# Mutations in a nanobody designed against a Ciona death domain-containing protein

Target, a death domain-containing protein from Ciona (possibly a single domain of it): MQEYVLIKMLRYAATKCPEDDFERICQKFKINGDDVTTIMSQEGKSFRDRLFKLFTIWRERQPVAPDVVQQKFIHAIDLVDLPRLVSQLRAITTYTKATRL

Starting nanobody, numbered sequentially like the target: QVQLAESGGGLVQAGGSLRLSCAASGRISSNFLVGWFRQAPGKERDFVAGIFWSSGTTYYADSVKGRFTITRDNYKNTLYLQMDSLKPEDTAVYYCKGVDFYSLYGDVYDVWGQGTLVTVSS

Folding the sequences together gives this model.
Amino acid sequence: MQEYVLIKMLRYAATKCPEDDFERICQKFKINGDDVTTIMSQEGKSFRDRLFKLFTIWRERQPVAPDVVQQKFIHAIDLVDLPRLVSQLRAITTYTKATRL
Amino acid sequence: QVQLAESGGGLVQAGGSLRLSCAASGRISSNFLVGWFRQAPGKERDFVAGIFWSSGTTYYADSVKGRFTITRDNYKNTLYLQMDSLKPEDTAVYYCKGVDFYSLYGDVYDVWGQGTLVTVSS
Repeated sequence: MQEYVLIKMLRYAATKCPEDDFERICQKFKINGDDVTTIMSQEGKSFRDRLFKLFTIWRERQPVAPDVVQQKFIHAIDLVDLPRLVSQLRAITTYTKATRL
Repeated sequence: QVQLAESGGGLVQAGGSLRLSCAASGRISSNFLVGWFRQAPGKERDFVAGIFWSSGTTYYADSVKGRFTITRDNYKNTLYLQMDSLKPEDTAVYYCKGVDFYSLYGDVYDVWGQGTLVTVSS
């Protein structure tokens, strides 16, 4: 499923994003006050878990097909200026396309 | 680690204004998100406003947009909430909360203040 691949990408990115880039991630993903509420209310959760939740909230607001969301996610990560992560996310999509056939 | 202490709560008439302060003691990191929550009797704590300490980027709950303003003073290490056009529905205990997303040990650090009561009379 393209949705399964998308969830893997969100989880992987949450694992790899540097903590120092958190504010820029919020900016490029256009976080609103409800999103801030969610992030600040996850007491006891790790940075990685809070970031994964942030990405899933962002995903749920995307009213397009999962393969389009994958590219939108990669673009947003590119705007954060994380080129190694962009390359790794593209590799996930490429591997999945090769195995679908 | 950061500690937070609120002040400035009190009784005010509807339509009035009040300014809350939240003094931060200890080291504030560049990745500190801080803000205000409120809890009315019998209700859960609700987000009011937040600010990234470094950039000054602000966020507001829809219910307070245009009426409340969050600011911070880097010199005094103090967060402010200016509350204008107050309504009885704004009556609550107001809490300052901080989240340090980059601690020395790589874990998120959450801290609450003790709360300050705001009562808005009709």

All structures here are computed, and every gain, loss or lack of change is an estimate rather than a measurement.

## Round 1: N31Y and T57G

The starting design is the first reference. Its N31, in CDR1, hydrogen-bonds to the backbone of target E19, while T57 in CDR2 grazes target E23. The mutations are predicted to weaken binding. Y31 instead packs against and hydrogen-bonds to target D20, and G57 stays marginal. The exchange of partners may be unfavorable, though glycine could also loosen CDR2.

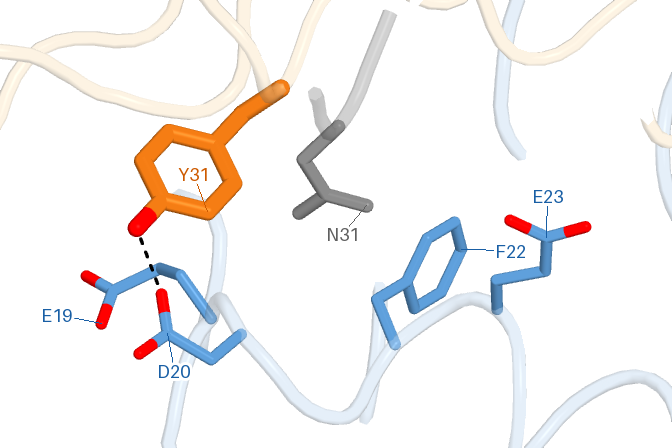
N31Y near target E19, D20, F22 and E23, with the old side chain gray, the new one orange and target residues blue. Throughout, dashed lines are the polar contacts of just the one model drawn; only those that persist from model to model count as bonds in the text.

## Round 2: F52W and F101H

Binder F52 (CDR2) rests on target F22, E23 and C26, and F101 (CDR3) on target F22, I39 and F47. Predicted affinity is essentially unchanged, and the reference stays. W52 loses target C26, while H101 keeps only target F22. Both rings still cover F22, which may be what matters most.

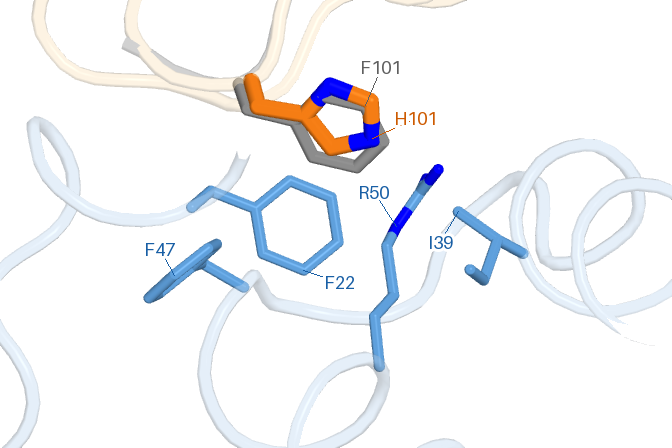
F101H with target F22, I39, F47 and R50.

## Round 3: K97Q and D110N

In CDR3, K97 forms a salt bridge with target E43, packs on it and M40, and hydrogen-bonds to the M40 backbone. Binder D110 pairs with target R50 but also lies against the like-charged E43. Neutralizing both is predicted to be very harmful. No reliable pose emerges, plausibly because amides cannot replace the salt bridges.

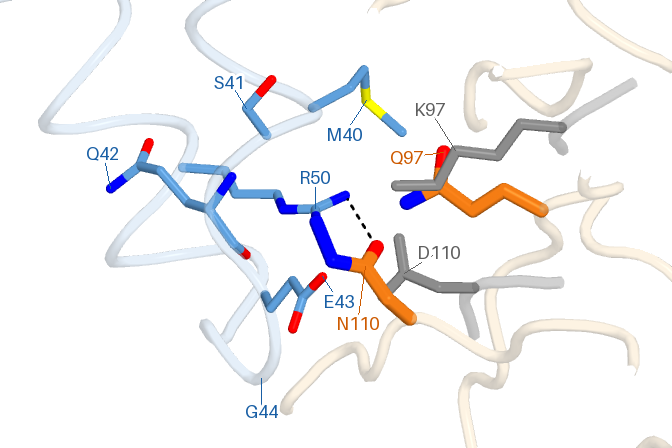
D110N and K97Q with target M40, E43 and R50.

## Round 4: V99Y and V108W

Within CDR3, V99 packs on target M40, and V108 on target F47 and R50. The variant is a much poorer predicted binder. Y99 only brushes M40, while W108 hydrogen-bonds to target E19 and, backbone to backbone, to target F47. Contacts in CDR1 and CDR2 change too, suggesting that the large rings disturb the fit.

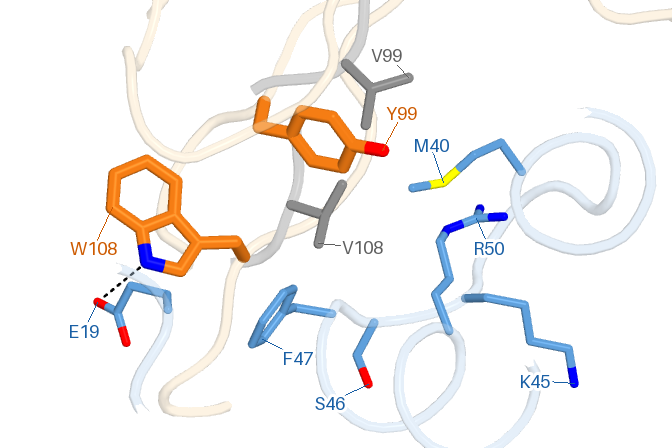
V108W and V99Y with target E19, M40, F47 and R50.

## Round 5: V108L and D110N

Binder V108 lies against target F47 and R50, and D110 forms a salt bridge with that arginine. Predicted affinity falls sharply. The complex cannot be placed with confidence. D110N is shared with round 3, pointing to the lost charge, although leucine may contribute.

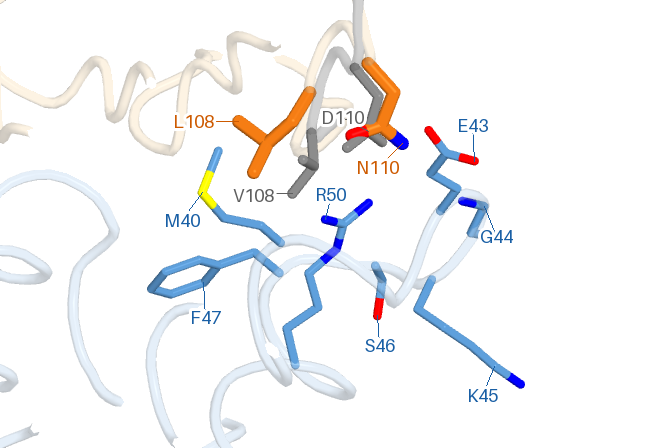
D110N and V108L, overlaid on the reference pose, near target E43, F47 and R50.

## Round 6: S55L and L104R

S55 in CDR2 hydrogen-bonds to target E23, whereas L104 in CDR3 has no lasting target contact. The pair is predicted to strengthen binding and joins the reference. L55 packs on E23, which now takes hydrogen bonds from the backbone of binder residues 55 to 57. A better-seated CDR2 is the likely reason, although R104, still without a partner, could help through charge.

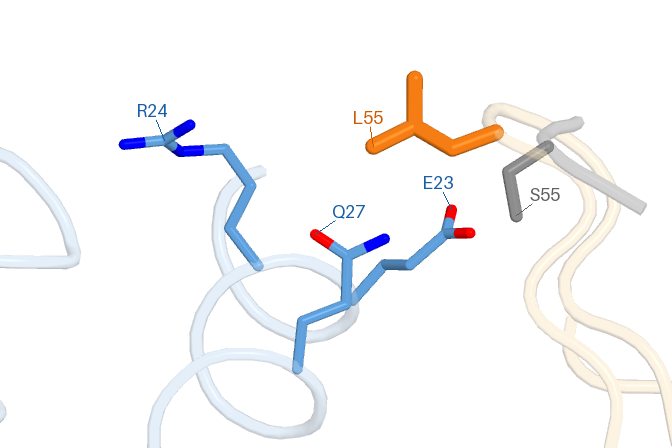
S55L beside target E23, R24 and Q27.

## Round 7: L33G and L55R

Binder L33 (CDR1) packs on target M40, and L55 holds target E23 through packing and its backbone. These mutations are predicted to weaken binding greatly. No dependable pose results. Glycine presumably uncovers the methionine, and any attraction between R55 and E23 is not enough to rescue the pair.

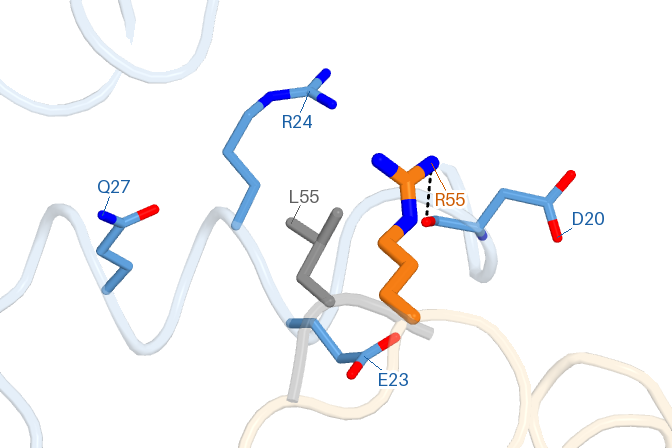
L55R near target D20, E23, R24 and Q27.

## Round 8: S103F and D110F

In CDR3, S103 skims target E19, while D110 sits against target E43 and pairs with R50. Predicted affinity is far lower. F103 finds no stable partner, and F110 packs on target Q42, E43 and R50 without a salt bridge. Binder F101 and V108 also leave target F47, so the added packing seems a poor trade.

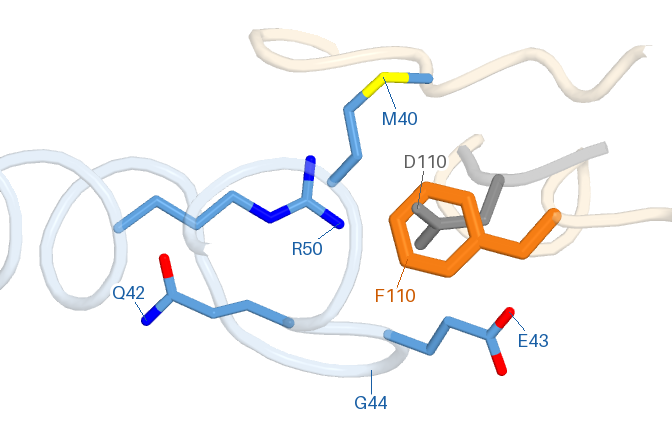
D110F with target Q42, E43 and R50.

## Round 9: T57E and G106L

Binder T57 now packs against and hydrogen-bonds to target E23 and Q27, while G106 (CDR3) lightly touches target E19, S46 and F47. The result is a far poorer predicted binder. Its pose is uncertain, but a glutamate beside E23 would be repelled, and leucine could crowd the CDR3 loop.

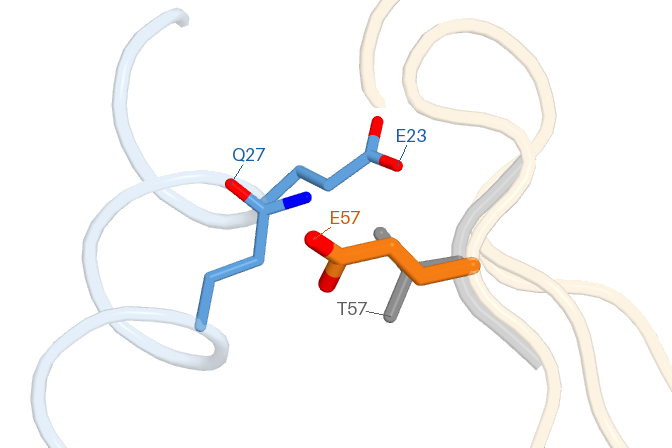
T57E, overlaid on the reference pose, beside target E23 and Q27.

## Round 10: L55F and D110R

Binder L55 contacts target E23, and D110 lies between target E43 and R50. The combination is predicted to be strongly harmful. F55 preserves the E23 contacts. R110 gains a salt bridge to E43, but the one to R50 disappears and binder K97 loses its own to E43. The arginine appears to compete for a partner that was already satisfied.

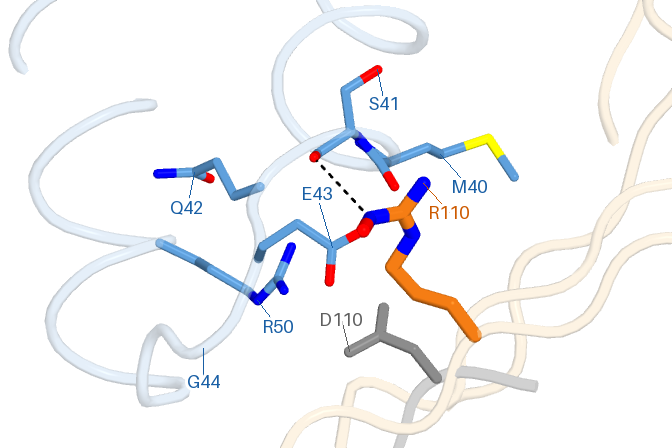
D110R with target M40, E43 and R50.

## Round 11: D100Q and D107E

Neither of these CDR3 aspartates touches the target consistently. Replacing them is predicted to be helpful, and both mutations are carried forward. Q100 and E107 also lack partners, and binder F101 loses target I39, so contacts do not explain the gain. Removing a negative charge may suit this acid-rich face of the target.

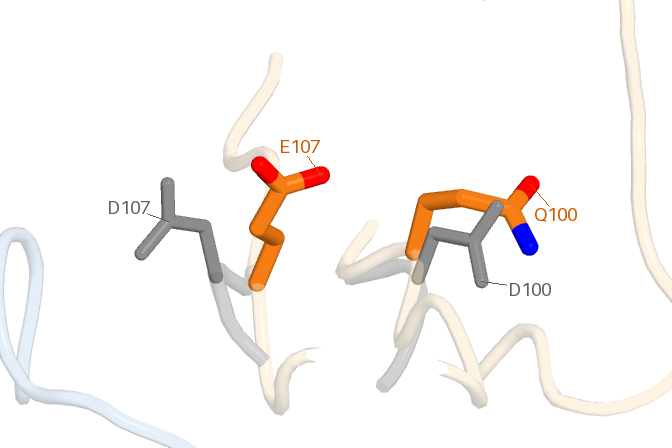
D107E and D100Q, with no target residue close enough to draw.

## Round 12: Y102A and Y105S

In CDR3, Y102 now only grazes target E19, and Y105 makes no persistent contact. Trimming both is predicted to be harmless but brings no gain, so the reference stands. A102 remains marginal and S105 unengaged, suggesting that neither ring carries the interface.

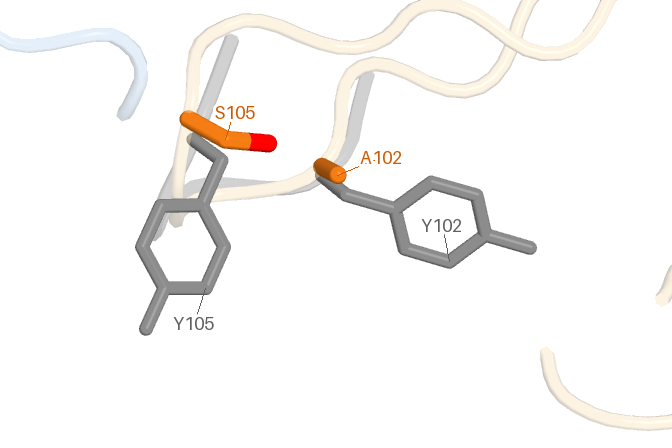
Y102A and Y105S, with no target residue within drawing range.

## Round 13: G56K and V99P

Binder G56 hydrogen-bonds through its backbone to target E23, and V99 packs on target M40. Predicted affinity drops steeply. No credible pose is found. Both mutations may disturb the backbone, since glycine allows turns that lysine disfavors and proline restricts the start of CDR3.

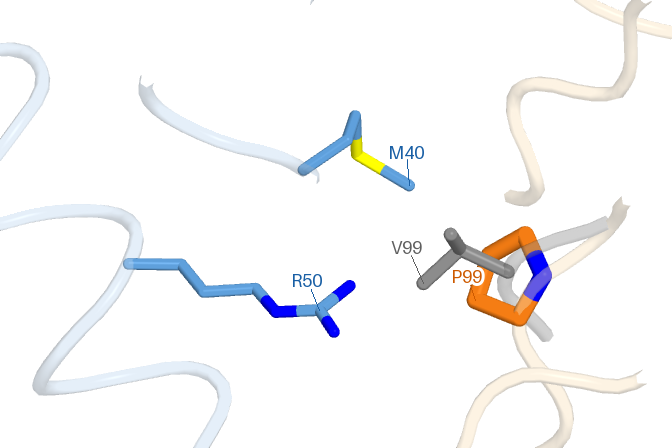
V99P near target M40 and R50.

## Round 14: V34P, F52A and L55G

V34 (CDR1) has only a slight contact with target M40. Binder F52 covers target F22, E23 and C26, and L55 lies on E23. Together the mutations are predicted to weaken binding severely. The pose is unresolved. Much of the CDR2 packing surface is removed, and proline may distort the strand leaving CDR1.

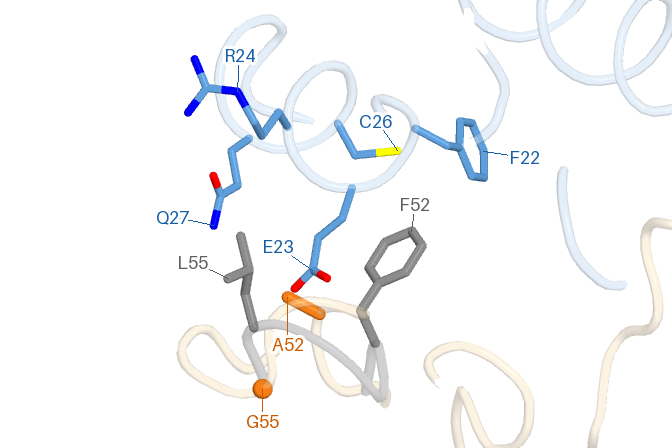
F52A and L55G, overlaid on the reference pose, near target F22, E23 and C26.

## Round 15: N31H, V34M and G106T

Binder N31 hydrogen-bonds to the backbone of target E19, and V34 brushes target M40. G106 here shares a backbone hydrogen bond with target F47. This variant is a poorer predicted binder. H31 switches to target D20, as tyrosine did in round 1, M34 stays peripheral, and T106 loses the bond to F47. Either lost hydrogen bond could account for the decline.

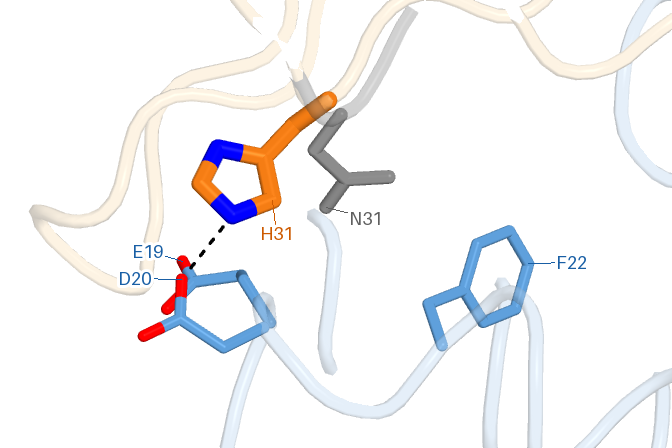
N31H with target E19, D20 and F22.

## Round 16: V99I, Y105S and Y109D

Binder V99 packs on target M40, while Y105 and Y109, also in CDR3, have no regular partners. Predicted affinity is higher, and this variant becomes the reference. I99 keeps M40, and S105 and D109 remain unengaged. Binder L33 gains target F22, F101 gains target E19, and D110 bonds to the backbone of target G44, while V108 releases target F47 and R50. Isoleucine may fill the interface better, but its effect is not isolated.

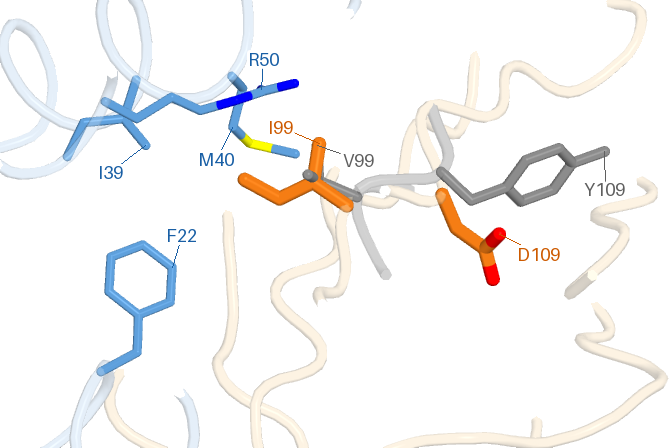
V99I and Y109D with target F22, I39, M40 and R50.

## Round 17: G56H and S103Y

The backbone of binder G56 bonds to target E23, and S103 now packs on target E19. Enlarging both is predicted to be very harmful. H56 loses the hydrogen bond, Y103 moves to target D20, and binder S30 loses its bond to D20. With rounds 8 and 13, this suggests that both positions prefer small residues.

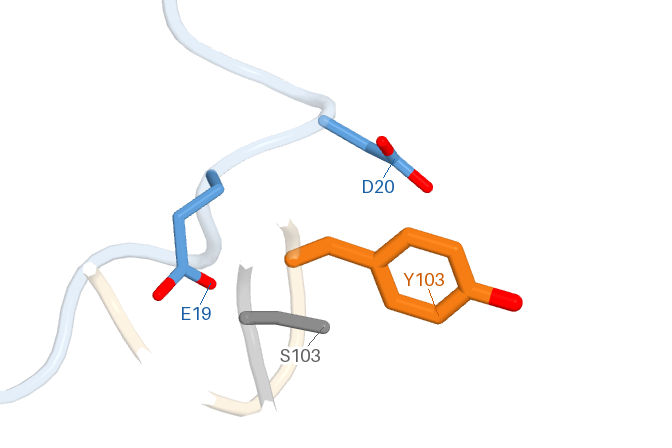
S103Y beside target E19 and D20.

## Round 18: L55F, T57I and F101D

Binder L55 and T57 hold target E23, with T57 also bonding to Q27. F101 now packs on target E19, F22, F47 and R50. The variant has much lower predicted affinity. F55 keeps its contacts, but I57 loses the side-chain hydrogen bonds. D101 bonds to the backbone of target F47, yet abandons F22 and approaches the like-charged E19. That looks costlier than histidine in round 2, though the CDR2 mutations may share responsibility.

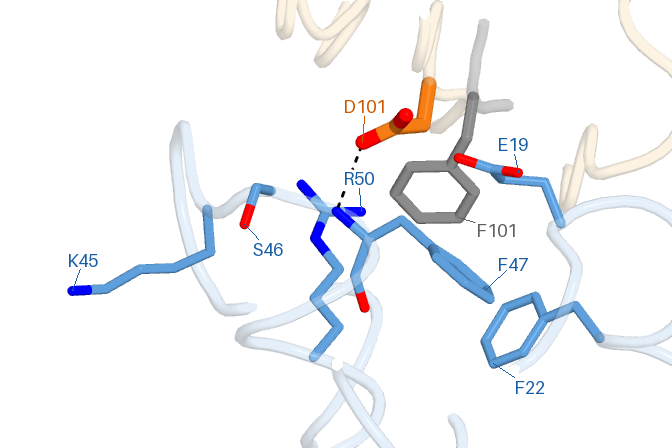
F101D with target E19, F22, F47 and R50.

## Round 19: G35D and D110S

G35 (CDR1) is in slight contact with target M40. Binder D110 pairs with target R50, packs on E43 and bonds to the G44 backbone. The mutations are predicted to weaken binding. The pose shifts, S110 disengages, D35 grazes target T37, and binder F37 leaves M40. Losing the salt bridge or adding a charge near the hydrophobic patch could drive the movement.

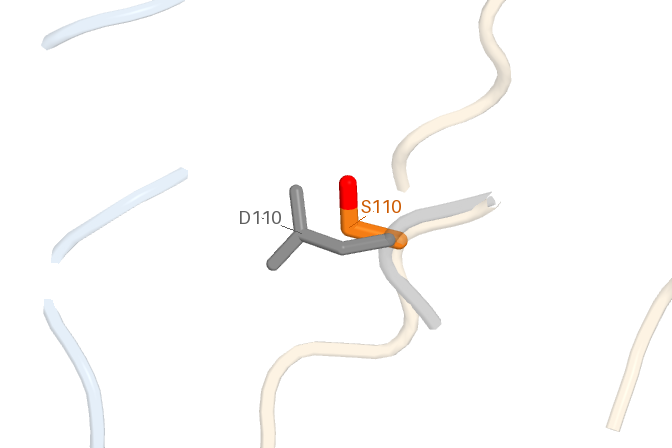
D110S, with the reference binder overlaid on the variant's pose and no target residue near enough to draw.

## Final design

The best design comes from round 16 and carries S55L, V99I, D100Q, L104R, Y105S, D107E and Y109D. It is a far better predicted binder than the start, with a confidently modelled interface.

Final sequence: QVQLAESGGGLVQAGGSLRLSCAASGRISSNFLVGWFRQAPGKERDFVAGIFWSLGTTYYADSVKGRFTITRDNYKNTLYLQMDSLKPEDTAVYYCKGIQFYSRSGEVDDVWGQGTLVTVSS

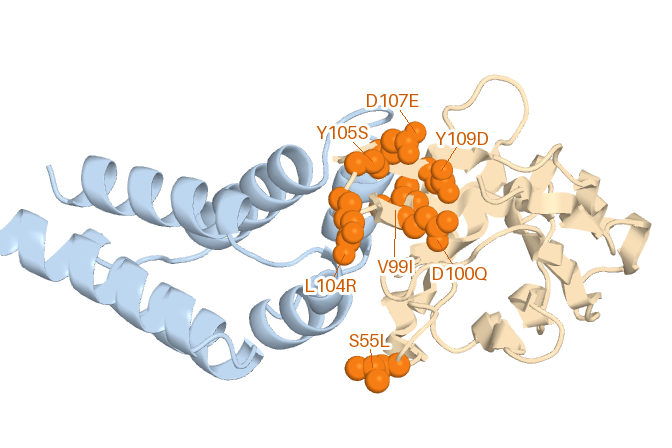
The final complex, with the target pale blue, the binder pale orange and side chains that differ from the start as orange spheres.

## What the target wants from a binder

The predictions favor hydrophobic cover for target F22 and M40, with rings at binder positions 52 and 101 and modest aliphatic side chains at 33 and 99. Framework F37 adds to the M40 patch, while binder F47 and Y59 lie on target V36 and its neighbors.

Around this core, they favor specific polar partners. Binder K97 and W112 engage target E43, and D110 pairs with target R50. Every variant lacking that aspartate is a poorer predicted binder. In CDR2, L55, G56 and T57 present their backbone to target E23, and the threonine also bonds to Q27.

The predictions disfavor acids facing target E19 or E23, larger residues at binder positions 31, 56, 103, 106 and 108, proline at 34 or 99, and stripping the side chains at 33 or 52. Noncontacting CDR3 positions leave the most room for change. Because the mutations come in groups, these preferences for individual residues remain inferences.